The surface this nanobody covers is mostly a small set of beta strands, bordered by helices and by a loop that runs toward the end of the target's chain. Hydrophobic side chains lie among polar and charged ones. The target is a winged helix-turn-helix domain-containing protein from Gammaproteobacteria.

The target sequence: MNRKHLSNASANAQRKRLLEALKSLGAVNTLYARDRLNIMAPAPRVKELREQGHLIHTDRISITDQNGFLHRNVARYVLIQLAGEKTEK

The starting nanobody: QVQLQESGGGLVAAGGSLRLSCAASGNTSGLVAMGWYRQAPGKERELVASITSDGTTQYADSVKGRFTISRDNAKNTVYLAMASLKPEDTAVYYCAAYVLRDTGASPIPVKVDIYWGQGTQVTVSS

Predicted starting complex, target first:
């Protein structure tokens, strides 16, 4: 089995899940990506989505998890516009 | 409530250059991106270029290599430098501003509102 081939399929599946979440929720933070989308490293996936033409803003937020632990400087990815999207006035 | 002030449009010969400006004022808290759209008669409004506050840009294929978007975050102003203009670039150009709002709602705690300028005419003669 070719591990390089399996890795590419996994990355493609991750991008698909991430884009669908961005479209449906408007924004995805790193904790959500890890916990709900099974994407351990969302930043490379976001870079790839930007290369596809999607306009995505990154900011940093603080978030308290279910166990009460505060996480600072968590990346949040905000979908501004899909590639090729026409915007109604 | 964001107000957008566009300037820089006009009539120019093919091959010429123009520079559009758009300044955002009012409640600009949460301004995360600005951009330019254009609409020719009988056509749908289309994206020309956009830029996020962190500097990420996007261009329509038809303008890549000819147009450059830039911004001055201190003035909340976006610029579109247009070079090698063609008659097909003739359109009304609209500034857009994207503002991130905290909705307080779950599961979508934020949304992005879009505000539009009045438009500025660019006409490229052959």
């Amino acid at each position: 089995m070719n591990r390089k081939h399996l890795s590419n399929a996994s990355a493609n599946a991750q991008r698909k899940r991430l884009l669908e979440a961005l479209k449906s929720l408007g924004a995805v933070n790193t904790l959500y990506a890890r916990d709900r989308l099974n994407i351990m490293a969302p930043a490379p996936r976001v870079k790839e989505l930007r290369e596809q033409g999607h306009l995505i803003h990154t900011d940093r937020i603080s978030i308290t998890d279910q166990n009460g632990f505060l996480h600072r400087n968590v990346a949040r990815y905000v979908l501004i516009q899909l590639a090729g999207e026409k915007t109604e006035k | 409530q964001v107000q957008l002030q566009e300037s820089g449009g006009g009539l120019v010969a093919a091959g010429g250059s123009l520079r559009l400006s758009c300044a955002a004022s009012g409640n600009t808290s949460g301004l995360v991106a600005m951009g330019w759209y254009r609409q020719a008669p009988g056509k749908e409004r289309e994206l020309v270029a956009s830029i996020t506050s962190d500097g990420t840009t996007q261009y329509a294929d038809s303008v890549k290599g000819r147009f450059t978007i830039s911004r001055d975050n201190a003035k909340n102003t976006v610029y579109l430098a247009m070079a090698s203009l063609k008659p097909e670039d003739t359109a009304v150009y609209y500034c857009a501003a994207y503002v991130l709002r905290d909705t307080g709602a779950s599961p979508i705690p934020v949304k992005v509102d879009i505000y539009w300028g009045q438009g500025t005419q660019v006409t490229v003669s052959s």

All structures and outcomes here come from a prediction model, and real binding may differ. Residues are numbered sequentially along each chain, without an antibody numbering scheme.

At the start, the binder's Val32 in CDR1 and Tyr98, Leu100 and Val112 in CDR3 cover the target's strands around His57, Val78 and Ile80. CDR2 lies over target Arg50, Gly53 and Leu55, while the framework meets Gln81 and the loop beyond it. Each mutant is made from the best design so far and compared with it.

What does Q58K do in CDR2? The mutant is predicted to bind better and becomes the best design so far. Gln58 rested against target Gly53 and hydrogen-bonded to its backbone. Lysine keeps that bond, reaches the backbone of target Leu82 and lies along Leu55. A flexible chain tipped with an amine plausibly suits these backbone oxygens, even though binder Glu44 loses its salt bridge to target Lys86.

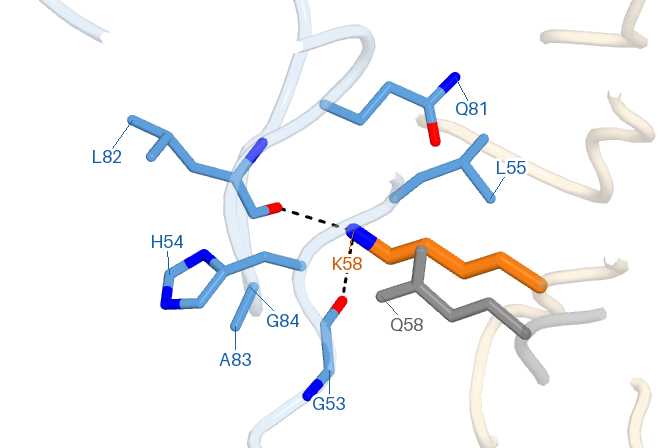
Q58K beside target Gly53, Leu55 and Leu82, with the old side chain in gray, the new one in orange and target residues in blue. Dashes in these pictures mark polar contacts in a single prediction; the text goes by what most predictions agree on, which may be fewer bonds.

What about K58M together with Y98G in CDR3? This mutant is predicted to bind far worse, and its pose shifts. Met58 touches target Arg50, Gly53, His54 and Leu55 but makes none of lysine's backbone bonds. Gly98 only grazes target Ile80, where tyrosine had rested its ring while hydrogen-bonding to Gln81. Either loss could be responsible.

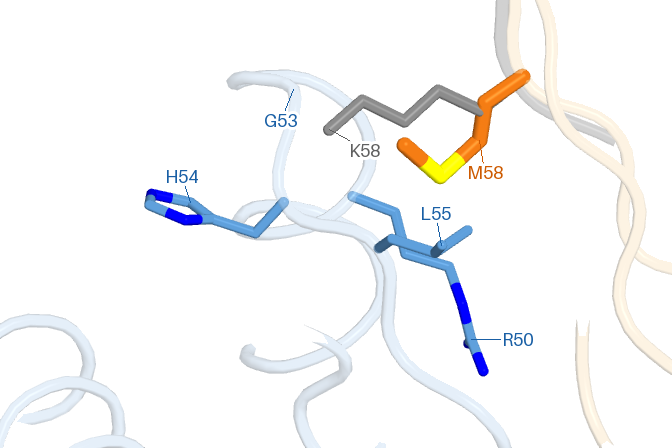
K58M near target Arg50, Gly53, His54 and Leu55, with the old binder laid onto the new pose.

How does D54S fare in CDR2? Predicted binding is about the same, so the swap is not kept. In this design Asp54 only brushes target Thr58, and serine makes no lasting contact, so there seems to be little to lose.

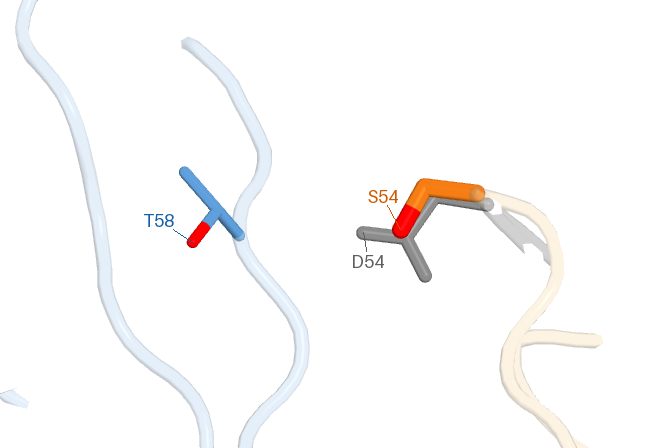
D54S next to target Thr58.

What happens with T56R, also in CDR2? The swap is computed to be favorable and is carried forward. Thr56 sat against target Leu55, whereas arginine lies against Arg50 on a target helix. Both are positively charged, but the flat ends of arginines can stack. Meanwhile, binder Lys58 trades its bond to target Gly53 for one to the backbone of Glu85 and settles against Ala83, so the gain may come partly from that rearrangement.

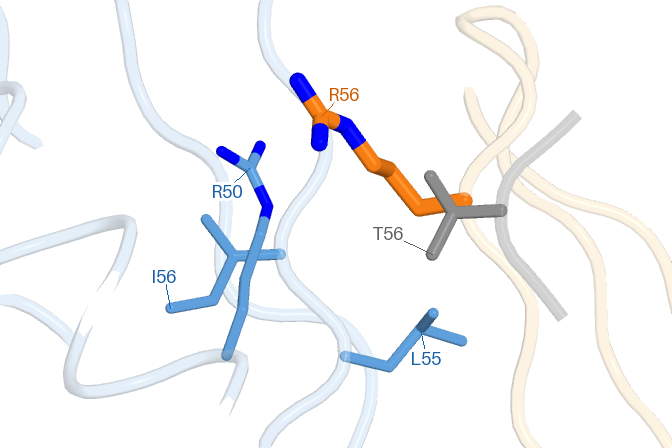
T56R with target Arg50, Leu55 and Ile56.

And D54G, with Arg56 now in place? The mutant is predicted to bind worse. Asp54 is well connected in this design, forming a salt bridge with target Arg50 and hydrogen bonds with His57 and the backbone of Thr58. Glycine loses all of this, and binder Lys58 slips away from target Ala83 and Glu85. Set beside D54S, this suggests that a residue's worth depends on how its neighbors position it.

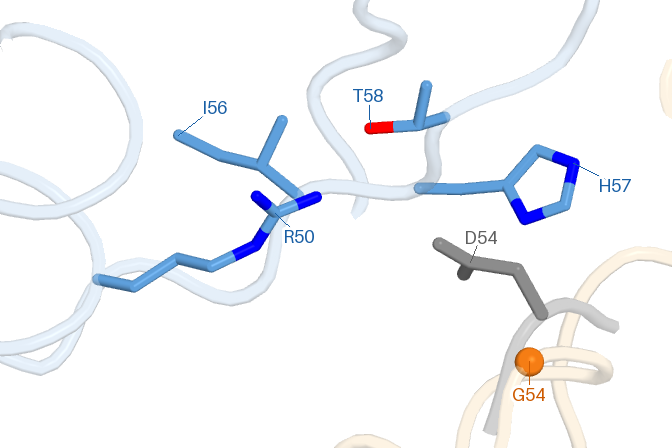
D54G facing target Arg50, His57 and Thr58.

What comes of T52M in CDR2? It is computed to be unfavorable. Methionine keeps threonine's contacts with target Leu55 and His57 and extends to Ile80. However, binder Ala33 loses its own contact with Ile80, and framework Leu47 loses a backbone hydrogen bond to target Lys86. The longer side chain may displace its neighbors.

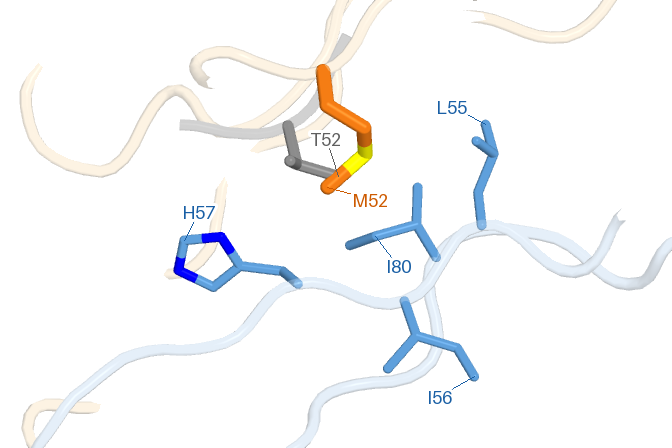
T52M among target Leu55, His57 and Ile80.

How do I108V and V110G work together in CDR3? The pair is predicted to bind better, and both swaps join the best design so far. Ile108 had no stable contact, but Val108 nestles against Leu25 and Tyr32 on the target's helices. Position 110 gives up a backbone hydrogen bond to target Leu25, and binder Pro109 moves from Leu25 to Ala27. Glycine's flexibility may let the loop resettle, though neither swap is tested alone.

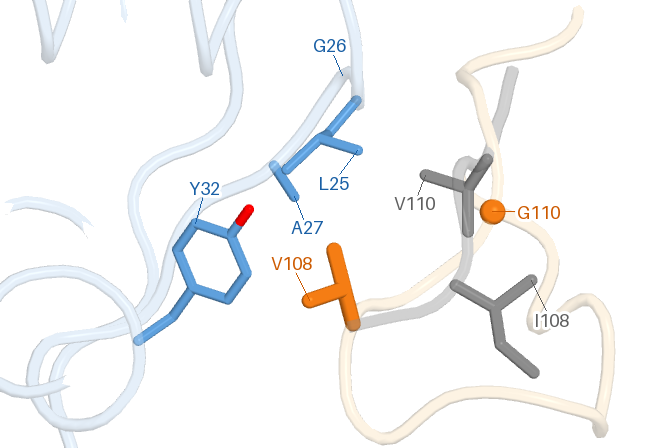
I108V and V110G near target Leu25, Ala27 and Tyr32.

Does S53N in CDR2 change anything? Predicted binding hardly moves, and Ser53 stays. Serine and asparagine both just skim target His57. Binder Val108 loses touch with target Leu25, at no evident cost.

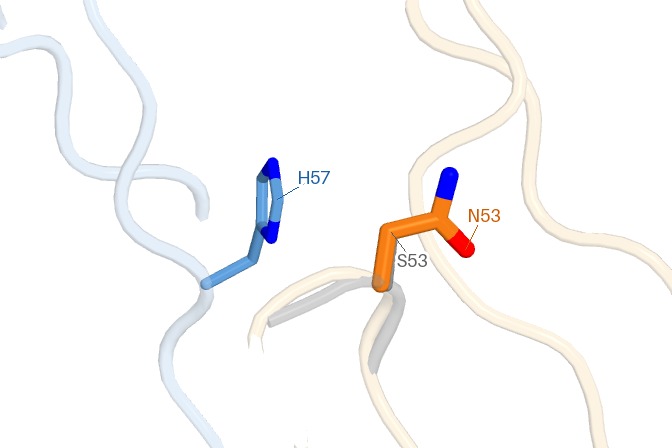
S53N beside target His57.

What if R56D reverses the charge facing target Arg50? The mutant is predicted to bind worse. Where arginine lay against a like charge, aspartate forms a salt bridge with Arg50, touches target Leu55 and hydrogen-bonds to the backbone of Ile56. These contacts look attractive and do not explain the result. One possibility is that a second negative charge so near binder Asp54 is costly.

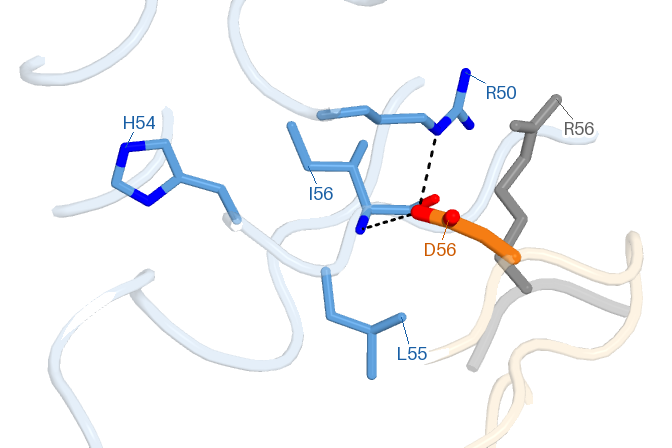
R56D with target Arg50, Leu55 and Ile56.

What does S53N do alongside P109R in CDR3? The pair is computed to be roughly neutral and is left behind. Asn53 again skims target His57. Arg109 gives up proline's contact with target Ala27 and only brushes Leu25, suggesting that the proline contact is not essential.

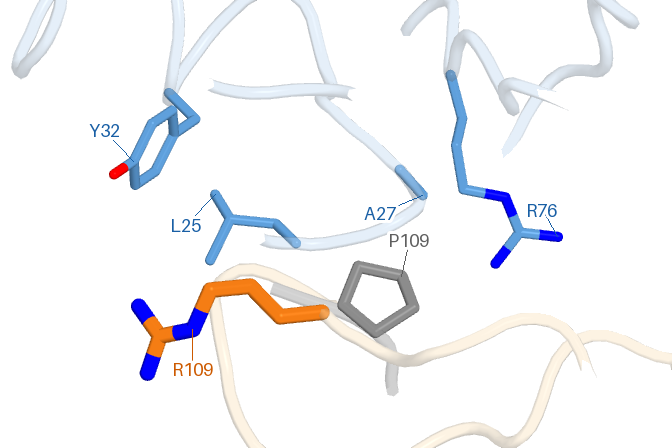
P109R near target Leu25, Ala27 and Tyr32.

What is the effect of removing a hydroxyl with Y98F? The mutant is predicted to bind about as well, and tyrosine is retained. Phenylalanine still covers target Ile80 but cannot hydrogen-bond to Gln81. The ring therefore seems to matter more than that bond.

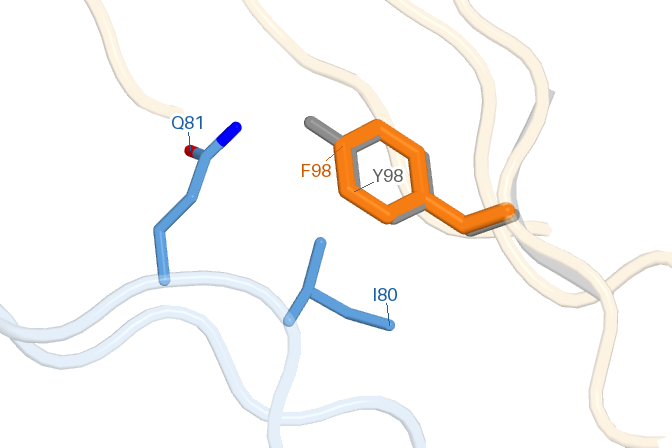
Y98F against target Ile80 and Gln81.

How does K58Q fare when combined with P109V? Predicted binding is far worse. Glutamine stays against target Leu55 and returns to the backbone of Gly53, abandoning lysine's bonds to the backbone of Ala83 and Glu85. Val109 loses proline's contact with target Ala27. The earlier gain from Q58K and the tolerance of P109R make position 58 the likelier cause, but this mutant cannot separate the two swaps.

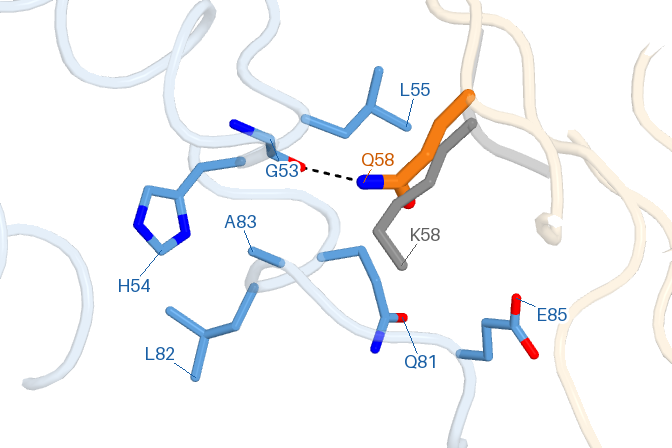
K58Q among target Gly53, Leu55, Ala83 and Glu85.

What about S106D and D113N in CDR3? Together they make little computed difference and are not kept. Neither position holds a contact with the target before or after, so these charge changes probably face solvent. Framework Glu44 picks up a hydrogen bond to target Thr87 without apparent benefit.

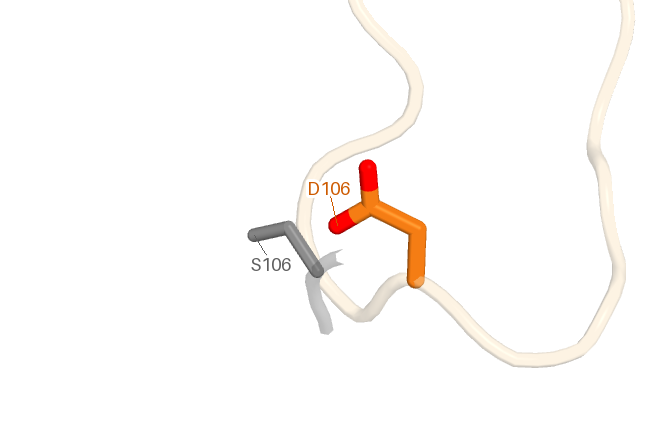
S106D, with no target residue close enough to be drawn.

What happens when K58W brings in an aromatic ring? The mutant is predicted to bind far worse. Tryptophan keeps the contact with target Leu55 but loses the backbone bonds to Ala83 and Glu85. The binder's Ser50 and Tyr98 also lose their hydrogen bonds to target Gln81. A rigid, bulky ring apparently cannot replace lysine's slender chain and amine, and it may disturb the polar contacts nearby.

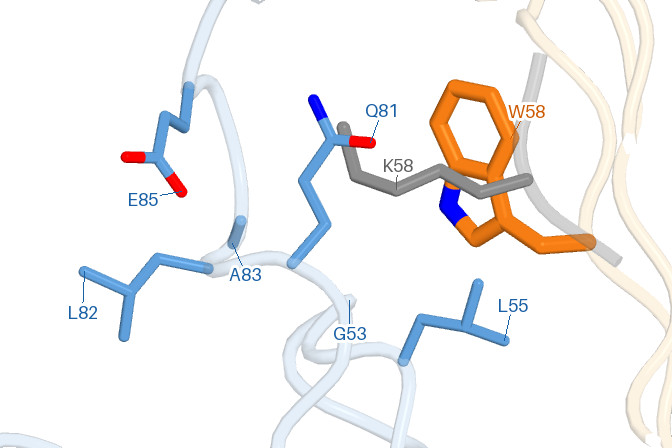
K58W near target Leu55, Gln81, Ala83 and Glu85.

How does S53N pair with G104S in CDR3? Binding is predicted to be much the same, so neither is adopted. Position 53 remains at the fringe of target His57, and position 104 has no stable contact as glycine or serine. Binder Pro109 takes over from Val108 against target Leu25.

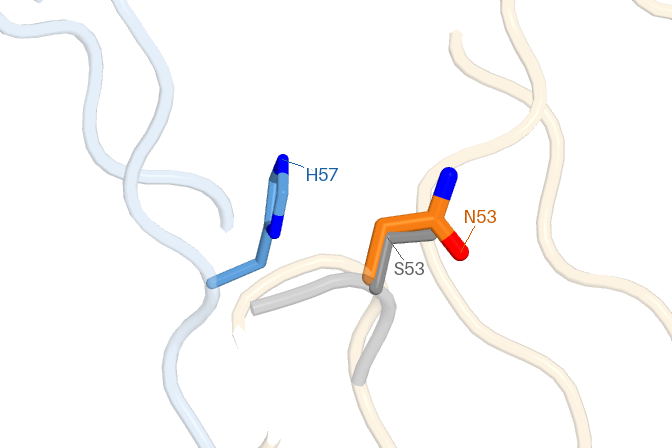
S53N next to target His57.

What follows from V32T in CDR1 together with D54F? The pair is computed to be strongly unfavorable. The more polar Thr32 keeps valine's contact with target His57 but loses Ile80. Phe54 merely grazes target Thr58, dropping aspartate's hydrogen bonds to His57 and Thr58. The loss at 54 echoes D54G, though the share due to each swap is unknown.

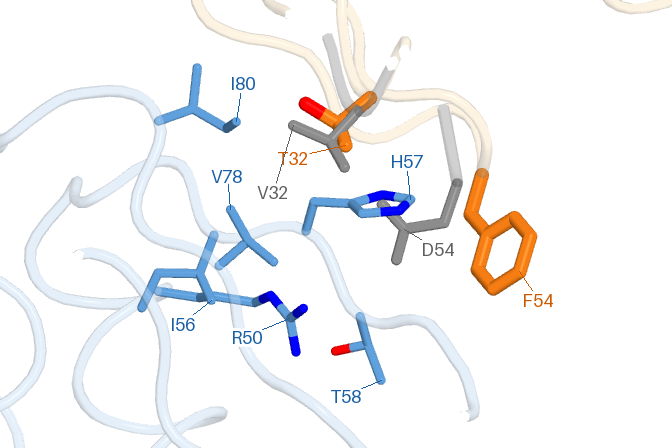
V32T and D54F near target His57, Thr58 and Ile80.

What do D102I and D113N do in CDR3? Removing these two negative charges leaves predicted binding essentially unchanged, and both aspartates stay. Neither had a lasting contact with the target. Ile102 only brushes target Arg76, and Asn113 remains out of contact.

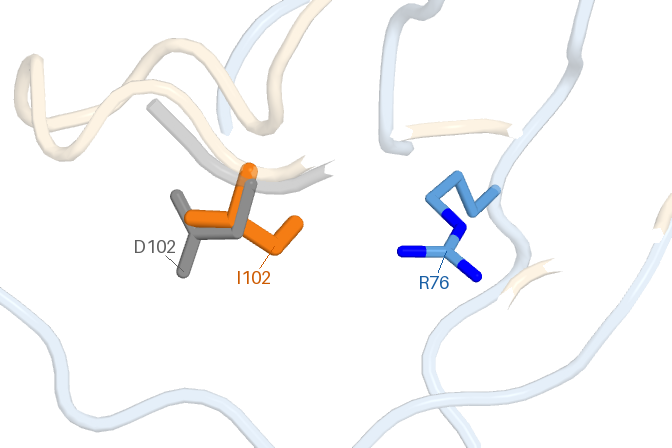
D102I near target Arg76.

How about T57I in CDR2 with V112F in CDR3? The mutant is predicted to bind about the same and is set aside. Position 57 skims target Leu55 either way, and the light contact at 112 moves from target Val78 and Leu79 to Leu79 and Ile80. Added hydrophobic bulk seems to gain little where it is not buried.

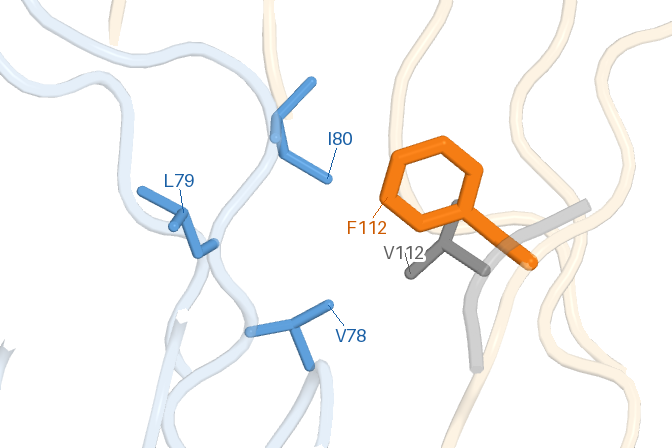
V112F beside target Val78, Leu79 and Ile80.

What does S53N give with P107G in CDR3? The computed effect is negligible, and the swaps are not kept. Asn53 skims target His57 as serine did, while Gly107 loses proline's faint contact with target Asn29. Binder Val108 and Pro109 let go of target Leu25 and Ala27, which suggests that this stretch of the loop has some freedom.

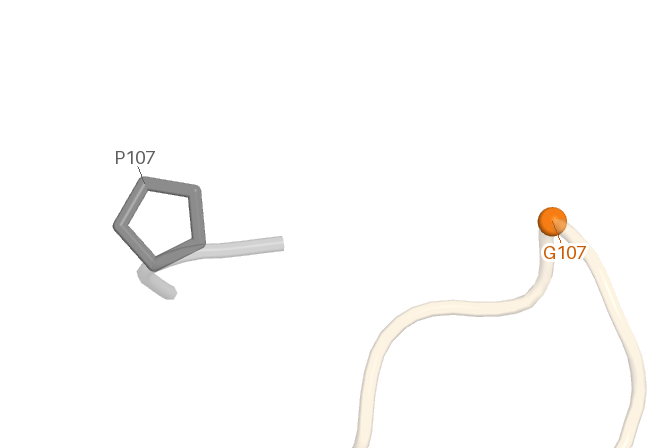
P107G, with the old binder laid onto the new pose and no target residue close enough to be drawn.

The best design overall carries T56R, Q58K, I108V and V110G. It is predicted to bind far better than the starting nanobody, and its interface is modelled with confidence.

Its sequence: QVQLQESGGGLVAAGGSLRLSCAASGNTSGLVAMGWYRQAPGKERELVASITSDGRTKYADSVKGRFTISRDNAKNTVYLAMASLKPEDTAVYYCAAYVLRDTGASPVPGKVDIYWGQGTQVTVSS

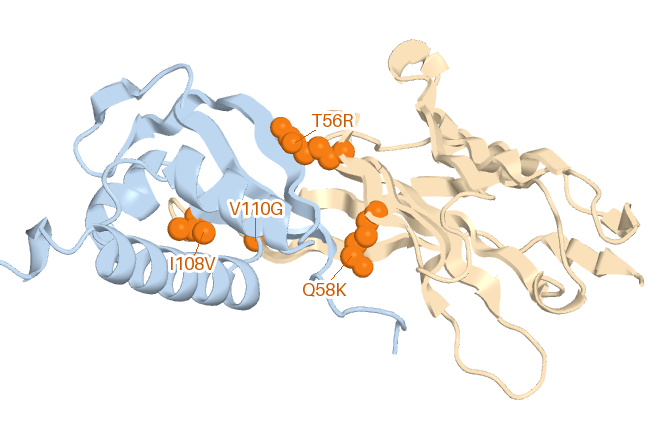
The final complex, with the target in pale blue, the binder in pale orange and the side chains that differ from the start as orange spheres.

So what does this target want from a binder? The predictions point most clearly to CDR2. They favor lysine at 58, lying across target Leu55 and reaching the backbone of Ala83 and Glu85. They also favor arginine at 56 against target Arg50 and, with that arginine present, aspartate at 54 to hydrogen-bond with target His57 and Thr58. A compact threonine at 52 is preferred to methionine.

In the modelled core, the binder's Val32, Ala33 and an aromatic ring at 98 cover target Ile80, while Tyr37 and Ser50 hydrogen-bond to target Gln81 and the framework backbone pairs with the loop beyond. In CDR3, Val108 with Gly110 is favored beside target Leu25 and Tyr32. The swaps tried at binder positions 53, 57, 102, 104, 106, 107, 112 and 113 make little predicted difference.

The predictions argue against replacing Lys58 with a bulky or uncharged side chain, stripping position 54 of its hydrogen bonds, or lengthening position 52. They also disfavor aspartate at 56, even though it offers a salt bridge to target Arg50.